Researcher: The target is a bacterial CarD-like/TRCF RNAP-interacting domain-containing protein.

Target sequence: MAREAAVTVKRARFKVGDSIFYPSAGVGIIKAVEDVITGGHFEACYVISFPDAKMVIKLPKTNIEKNGIRPLLDSRKLKELFKILSSKSRRRATTGNWTERCKQLERKINSGSHLELGEVVRDLARWKKQSGLSFEESMLFETACGYLVREVAAVQGIHHDVARDRIYGFIGLRS

Starting minibinder: MKLDDLELDIKIYRNSKGEIVGAKAIDDEGDPVIIEFDNEDSEEEKIRKIRKVIRHFVRMARERNQ

Structure prediction before any mutation:
Amino acid sequence: MAREAAVTVKRARFKVGDSIFYPSAGVGIIKAVEDVITGGHFEACYVISFPDAKMVIKLPKTNIEKNGIRPLLDSRKLKELFKILSSKSRRRATTGNWTERCKQLERKINSGSHLELGEVVRDLARWKKQSGLSFEESMLFETACGYLVREVAAVQGIHHDVARDRIYGFIGLRS
Amino acid sequence: MKLDDLELDIKIYRNSKGEIVGAKAIDDEGDPVIIEFDNEDSEEEKIRKIRKVIRHFVRMARERNQ
């Protein structure tokens, strides 16, 4: 019944103090809203601190979803992520344009989807065990795994190393 | 600043010591993204982070316009 009420997936509205995930930057915290002058106009901008990256990003409040910013995973989505990490990997492509395949992996990593990110980490981890990774695949794996580790650590309130060990357990790698 | 795989003009801001303290880009719709650093990272590391954030910024704008 509630789902039939044309429930619009509300765009996330974030408050100062909220933690968020920014694709390509990781876990951030909204520290403030500031007025910024650009192009002759004042725009209210979120000020987002990324402690692990030691940087701050400012962008207009009205554009937060435009940049793929999302809340951190809830417990249900975290369980979905762990299930994906444990699942059977896709078959490694043996033909075709290798550069295109790597671009598609990168696009999935930066999509903002926890399911796609989990699939990339799962697949690269299994291919690493089976036959090893190319240099570029190893860099993509490190990046994708780093995002998962940071987010799992933030969501579960655990140290980065503990989160890494947990993820590595699911994908069958030793830390 | 030149960003080979992007056609955006990126402004780099430096302090009196010549160290990068921030960057700004404006997308095709006129919306800004501003990056600020509060650290002692090397110039190379700051540039790497700026490129990564800006590449994502451009990608999201272009995918939305499809």
């Amino acid at each position: 019944m509630a789902r039939e009420a044309a429930v619009t997936v509300k765009r996330a509205r974030f408050k100062v103090g909220d933690s968020i995930f920014y694709p390509s930057a990781g876990v951030g915290i909204i520290k403030a809203v500031e007025d910024v002058i650009t192009g002759g106009h004042f725009e209210a901008c979120y000020v987002i601190s990324f402690p692990d990256a030691k940087m701050v990003i400012k962008l207009p409040k009205t554009n937060i979803e435009k940049n793929g910013i999302r809340p951190l995973l809830d417990s249900r989505k975290l369980k979905e992520l762990f299930k994906i990490l444990s699942s059977k990997s896709r078959r490694r492509a043996t033909t075709g344009n290798w550069t295109e395949r790597c671009k598609q992996l990168e696009r999935k990593i930066n999509s903002g989807s926890h399911l796609e990110l989990g699939e990339v980490v799962r697949d690269l981890a299994r291919w690493k065990k089976q036959s090893g990774l190319s240099f570029e695949e190893s860099m993509l794996f490190e990046t994708a795994c780093g995002y998962l580790v940071r987010e799992v650590a933030a969501v579960q309130g655990i140290h980065h190393d503990v989160a890494r060990d947990r993820i590595y357990g699911f994908i069958g790698l030793r830390s | 600043m030149k960003l080979d795989d992007l056609e955006l003009d990126i402004k780099i801001y430096r302090n009196s010591k010549g160290e990068i303290v921030g960057a700004k880009a404006i997308d095709d719709e006129g919306d800004p993204v501003i990056i600020e650093f509060d650290n002692e990272d090397s110039e190379e590391e700051k540039i790497r982070k700026i490129r990564k954030v800006i590449r994502h910024f451009v990608r999201m704008a272009r995918e939305r316009n499809q």

Modeller: All structures and outcomes here are computed predictions, untested by experiment.

Researcher: Would D27E/H56Y loosen the binder's grip on the target?

Modeller: No, its predicted grip stays about the same. On the binder's helix, Y56 keeps histidine's contacts with target Y22, P23 and S24 and its hydrogen bond to the N67 backbone, so the site seems to tolerate either ring. Binder E27 only grazes target N63. The starting design remains the template for further substitutions.

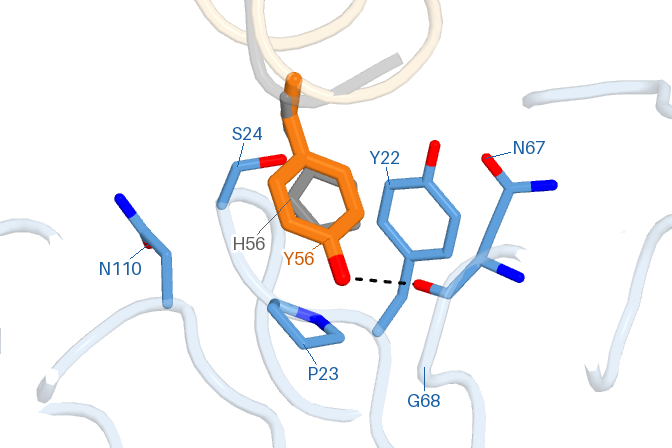
H56Y near target Y22, P23, S24 and N67, with the old side chain gray, the new one orange and target residues blue. Dashes in these pictures mark polar contacts in a single prediction; the text counts only contacts that most of the models share.

Researcher: Would the I34V/E36R variant bind less well than the template?

Modeller: Yes, far less well in the prediction. Both positions lie on the binder strand that pairs with target V56 and K58. The backbone hydrogen bonds survive, but the smaller valine loses side-chain contact with K58, and arginine replaces a salt bridge to that lysine with a like charge. Repulsion plausibly contributes, and the template stays.

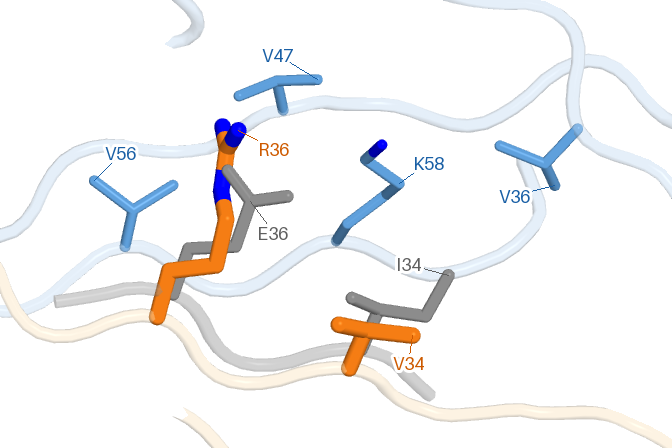
I34V and E36R beside target V36, V56 and K58.

Researcher: True or false: I34N/M60E strengthens binding.

Modeller: False; predicted binding weakens, so both are dropped. Binder N34 keeps its backbone bond to target K58 but no longer rests against it. On the helix, E60 touches target N67 but loses methionine's contact with K66. Both replace a hydrophobic side chain with a polar one, which may cost packing.

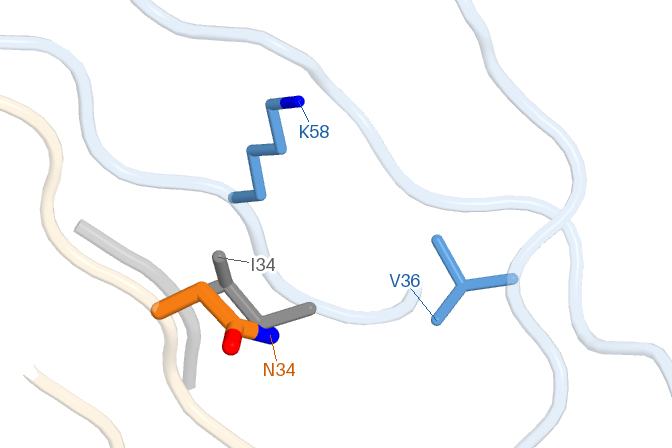
I34N beside target V36 and K58.

Researcher: Is D38F/A61K an improvement or a regression?

Modeller: A predicted improvement, and it becomes the template. In the loop after the binder's pairing strand, aspartate only brushed target K54. F38 makes a backbone hydrogen bond with it and lies against K54 and V56, perhaps extending the pairing. Binder D41 gains a salt bridge to K54, while E29 loses one to target K66. Helix position 61 makes no consistent contact before or after, though its contribution isn't isolated.

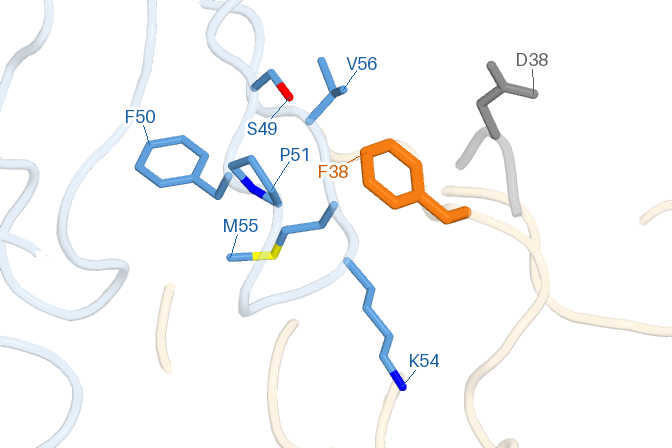
D38F near target K54, M55 and V56.

Researcher: Categorise V33Q/F38Y: affinity-enhancing, affinity-reducing or affinity-neutral.

Modeller: Strongly affinity-reducing, as modelled, so neither is kept. Binder Q33, on the strand, hydrogen-bonds to target Y22, and Y38 to target S49, while the binder's D41 salt bridge and V53 contact with target M55 disappear. The new bonds may not repay the cost of taking polar groups out of water.

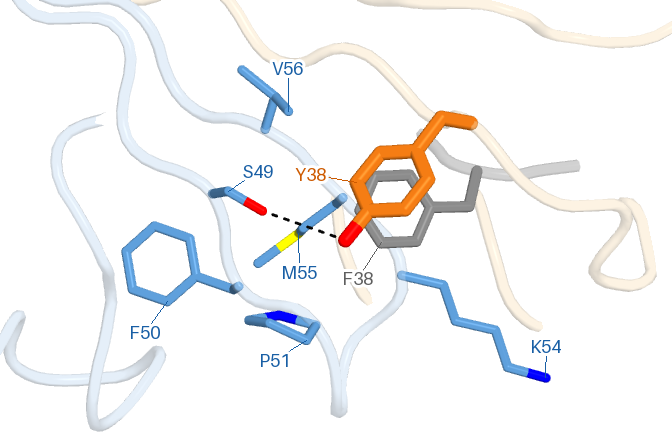
F38Y near target S49, K54, M55 and V56.

Researcher: Would the P32F/M60F variant lose grip on the target?

Modeller: Yes, its grip is expected to loosen, and the template stands. At the start of the binder's strand, F32 adds target E43 and C45 to proline's T38 and P60. F60 adds target G68 to K66 and N67. The binder's D41 salt bridge goes, but the contacts don't clearly explain the decline.

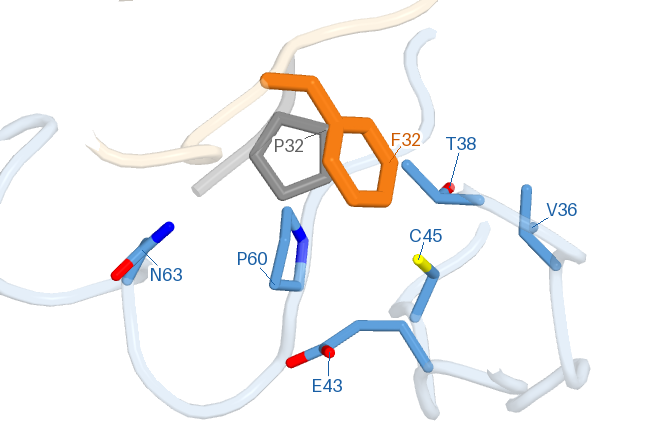
P32F near target T38, E43, C45 and P60.

Researcher: Would D31R/F38W bind less well than the template?

Modeller: Yes, it is predicted to bind much less well and is set aside. Binder D31 forms a salt bridge with target K66, whereas arginine puts a positive charge beside it. Binder W38 reaches target P51 and M55 but leaves V56. The charge reversal, the bulkier ring or both could be responsible.

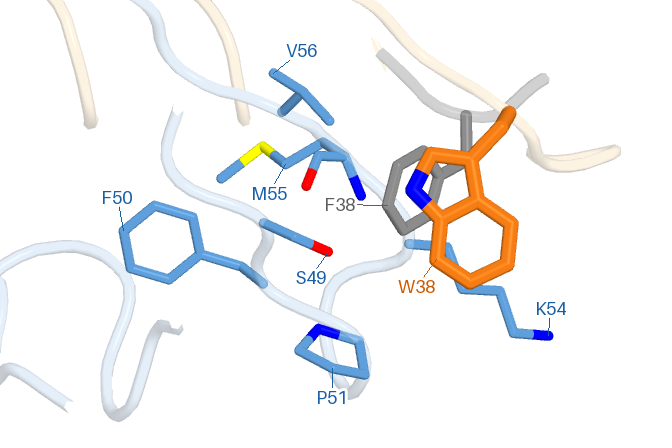
F38W near target P51, K54, M55 and V56.

Researcher: True or false: D31H/K49F strengthens binding.

Modeller: False; modelled binding gets weaker, and the template is unchanged. Binder H31 hydrogen-bonds to target E43 but gives up the K66 salt bridge. On the helix, F49 touches target A25 and M55, yet its ring cannot supply lysine's hydrogen bond to the A53 backbone. Those lost polar links may outweigh the new contacts.

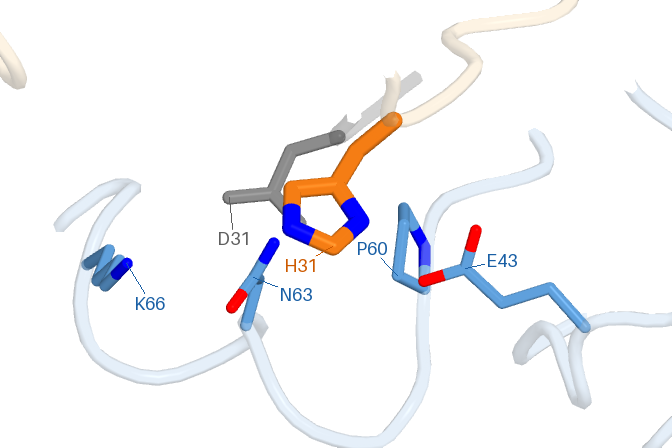
D31H among target E43, P60, N63 and K66.

Researcher: For binding, is I34Y/R59N an improvement or a regression?

Modeller: A predicted regression, so it isn't carried forward. Binder Y34 keeps the strand's backbone bond and adds contact with target V36 and K58. On the helix, arginine 59 hydrogen-bonded to the target's N110 backbone, while asparagine makes no lasting contact. It is probably too short, though tyrosine may also carry a cost.

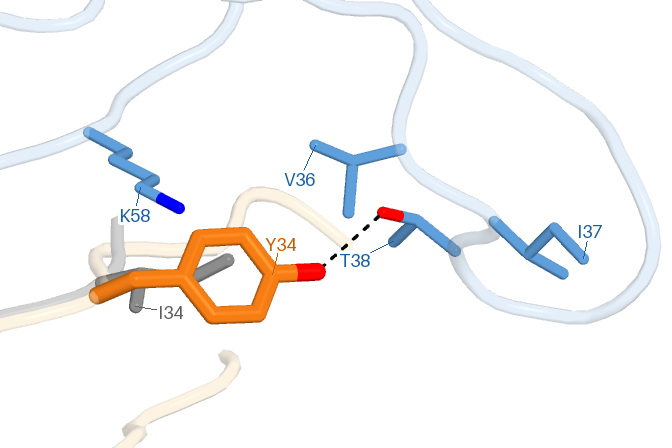
I34Y beside target V36 and K58.

Researcher: How would you categorise the effect of F38I/E40V/H56R on affinity?

Modeller: Sharply affinity-reducing in the prediction, and all three are dropped. Binder I38 preserves phenylalanine's contacts, and V40 loses only a faint loop contact with target K54. Binder R56 reaches the target's N110 backbone but leaves Y22, and the binder's D31 salt bridge breaks. Arginine may fit this site poorly, but it isn't tested alone.

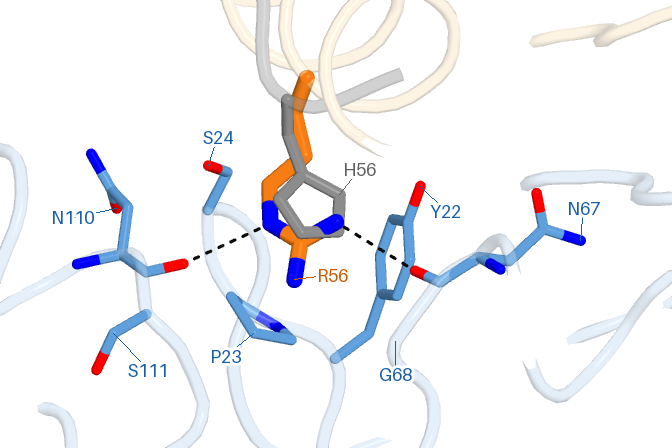
H56R near target Y22, P23, S24, N67 and N110.

Researcher: Would D31E/M60E lose grip on the target?

Modeller: Yes, its computed grip loosens, so the template holds. Binder E31 keeps the negative charge but loses the salt bridge to target K66 and sits near the acidic E43, suggesting that length matters too. Binder E60 touches only target G68, giving up K66 and N67.

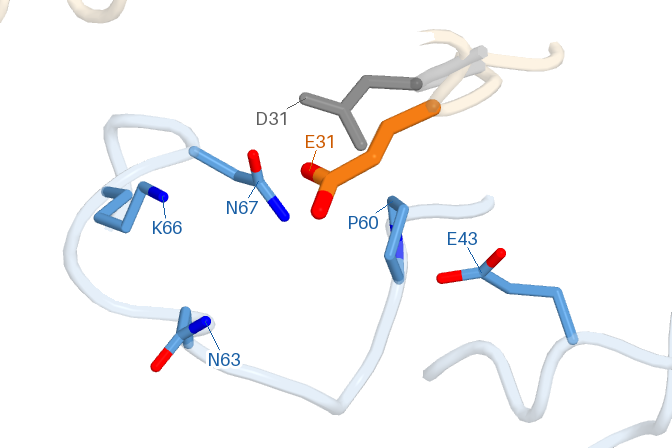
D31E among target E43, P60, N63 and K66.

Researcher: Would the P32F/H56N/R64F variant bind less well than the template?

Modeller: No, it is predicted to bind better and becomes the template. Binder F32 spreads over target V36, T38, E43, C45 and P60. N56 hydrogen-bonds to target Y22 and keeps the bond to the N67 backbone. At the helix end, F64 trades arginine's bond to the target's K66 backbone for contact with both E65 and K66, removing a positive charge near that lysine. P32F also appeared in a weaker variant, so the credit belongs to the combination.

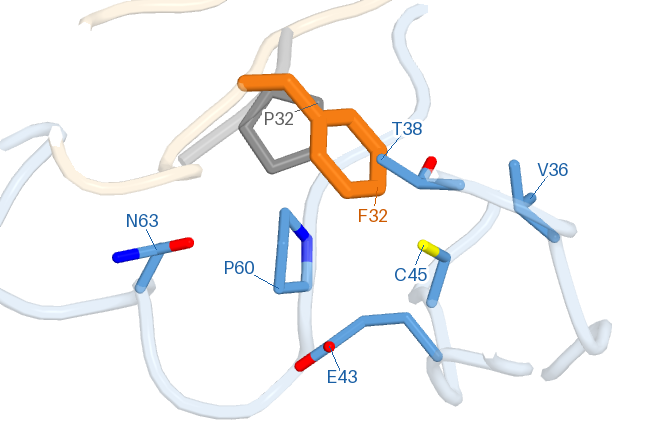
P32F against target V36, T38, E43, C45 and P60.

Researcher: True or false: F38T/D41Y strengthens binding.

Modeller: False; predicted binding is essentially unchanged, and the template stays. Binder T38 loses the ring's contacts with target K54, M55 and V56 but adds a hydrogen bond to the K54 backbone. In the same loop, Y41 settles against target A53 and K54, which aspartate only skimmed, and bonds to the A53 backbone. Gains and losses may cancel.

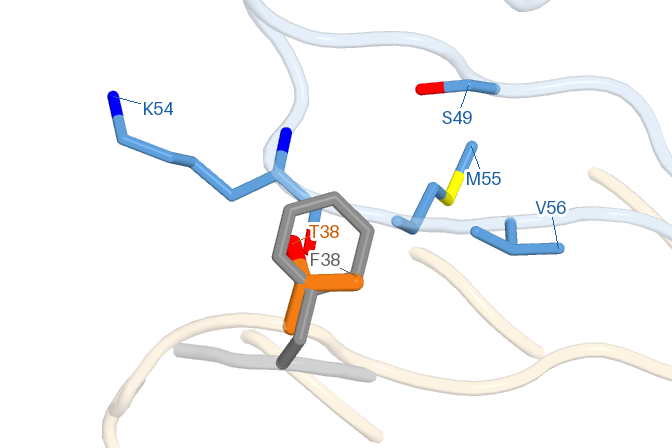
F38T near target K54, M55 and V56.

Researcher: Is N39H/M60F an improvement or a regression?

Modeller: An improvement, as modelled, and it is the new template. The partners don't change: target K54 for binder loop position 39, and P23, N67, G68 and S111 for position 60. Binder R59 gains a bond to the target's R107 backbone, while F38 loses K54 and M55. Phenylalanine may fill its site more snugly than methionine, but M60F featured in an earlier regression, so any benefit would depend on context.

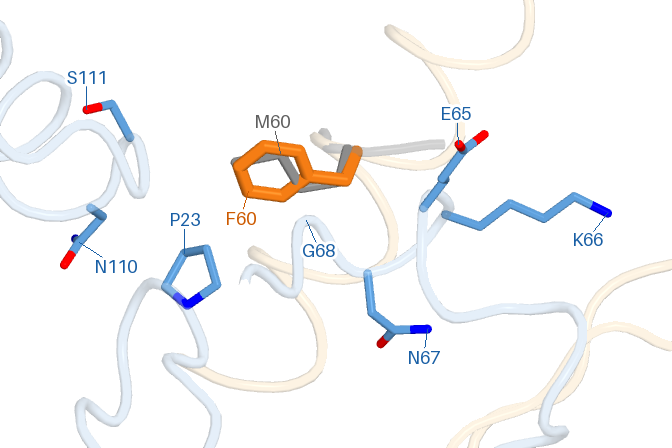
M60F near target P23, N67, G68 and S111.

Researcher: Categorise I34T/N56D by its effect on affinity.

Modeller: Heavily affinity-reducing by prediction, so neither is adopted. Binder T34 retains the backbone bond to target K58. Binder D56 bonds to target S24 but loses Y22 and N67. Unlike asparagine, aspartate cannot normally donate a hydrogen bond to a backbone carbonyl, which may explain part of the loss.

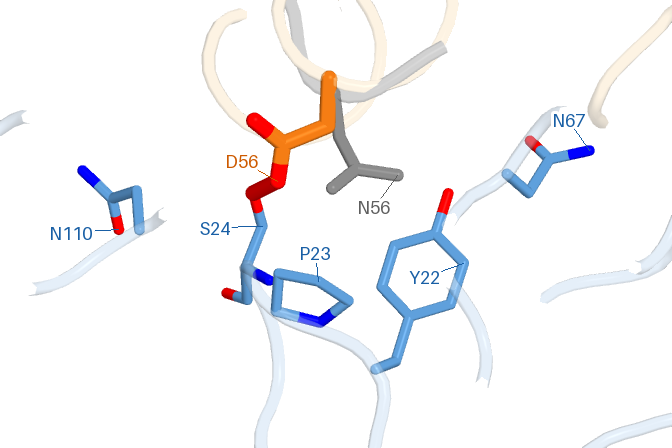
N56D near target Y22, S24 and N67.

Researcher: Would K52I/F64Q loosen the grip?

Modeller: Yes, the predicted grip loosens greatly, and the template stays. On the binder's helix, I52 still touches target S24 but cannot make lysine's hydrogen bond to Y147. Q64 keeps target K66 and loses E65. Binder D31 and R59 also shed contacts, so the effect may spread across the interface.

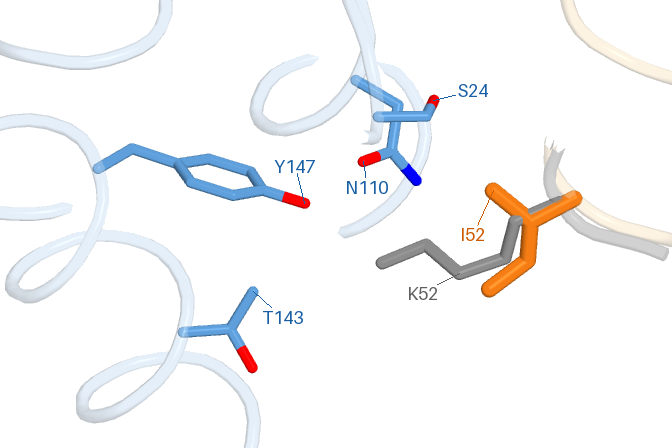
K52I near target S24 and Y147.

Researcher: Which design is best overall?

Modeller: The one carrying P32F/D38F/N39H/H56N/M60F/A61K/R64F. It is predicted to bind far better than the start, with a confidently modelled interface.

Final sequence: MKLDDLELDIKIYRNSKGEIVGAKAIDDEGDFVIIEFFHEDSEEEKIRKIRKVIRNFVRFKREFNQ

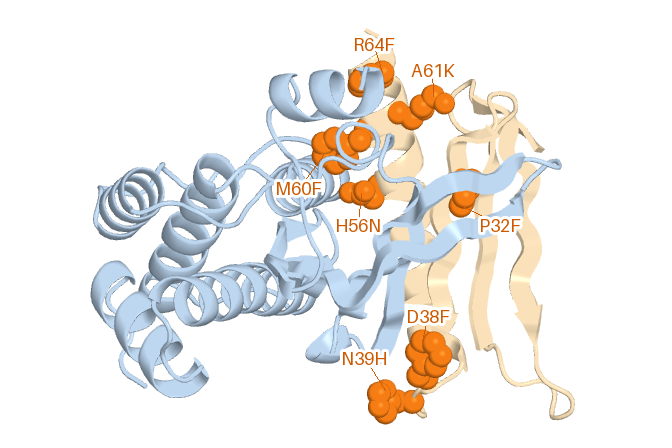
The final complex, with the target pale blue, the binder pale orange and side chains that differ from the start as orange spheres.

Researcher: What does this target want from a binder?

Modeller: The predictions favor a strand and a helix working together, though substitutions always came in groups, so individual preferences are inferences.

On the strand, binder positions 34 and 36 pair with the backbone of target K58 and V56. Isoleucine is favored at 34, since every variant replacing it fared worse. D31 and E36 supply negative charges for target K66 and K58. Hydrophobic I35, F37 and V53 cover target M55 and I57, while F32 covers the patch around T38 and P60. In the following loop, F38 and H39 meet target V56 and K54.

On the helix, the predictions favor long hydrogen-bond donors at binder 49, 52 and 59, reaching target A53, Y147 and R107/N110 respectively. Position 56 suits a neutral polar side chain that touches target Y22 and bonds to N67. Phenylalanines at 60 and 64 cover the target's E65–G68 loop in the best combination.

They disfavor arginine at binder 31 or 36, even the conservative D31E, a charged residue at 56 and glutamate at 60. Extra contacts alone are a poor guide, as several variants gain them and still weaken in the predictions.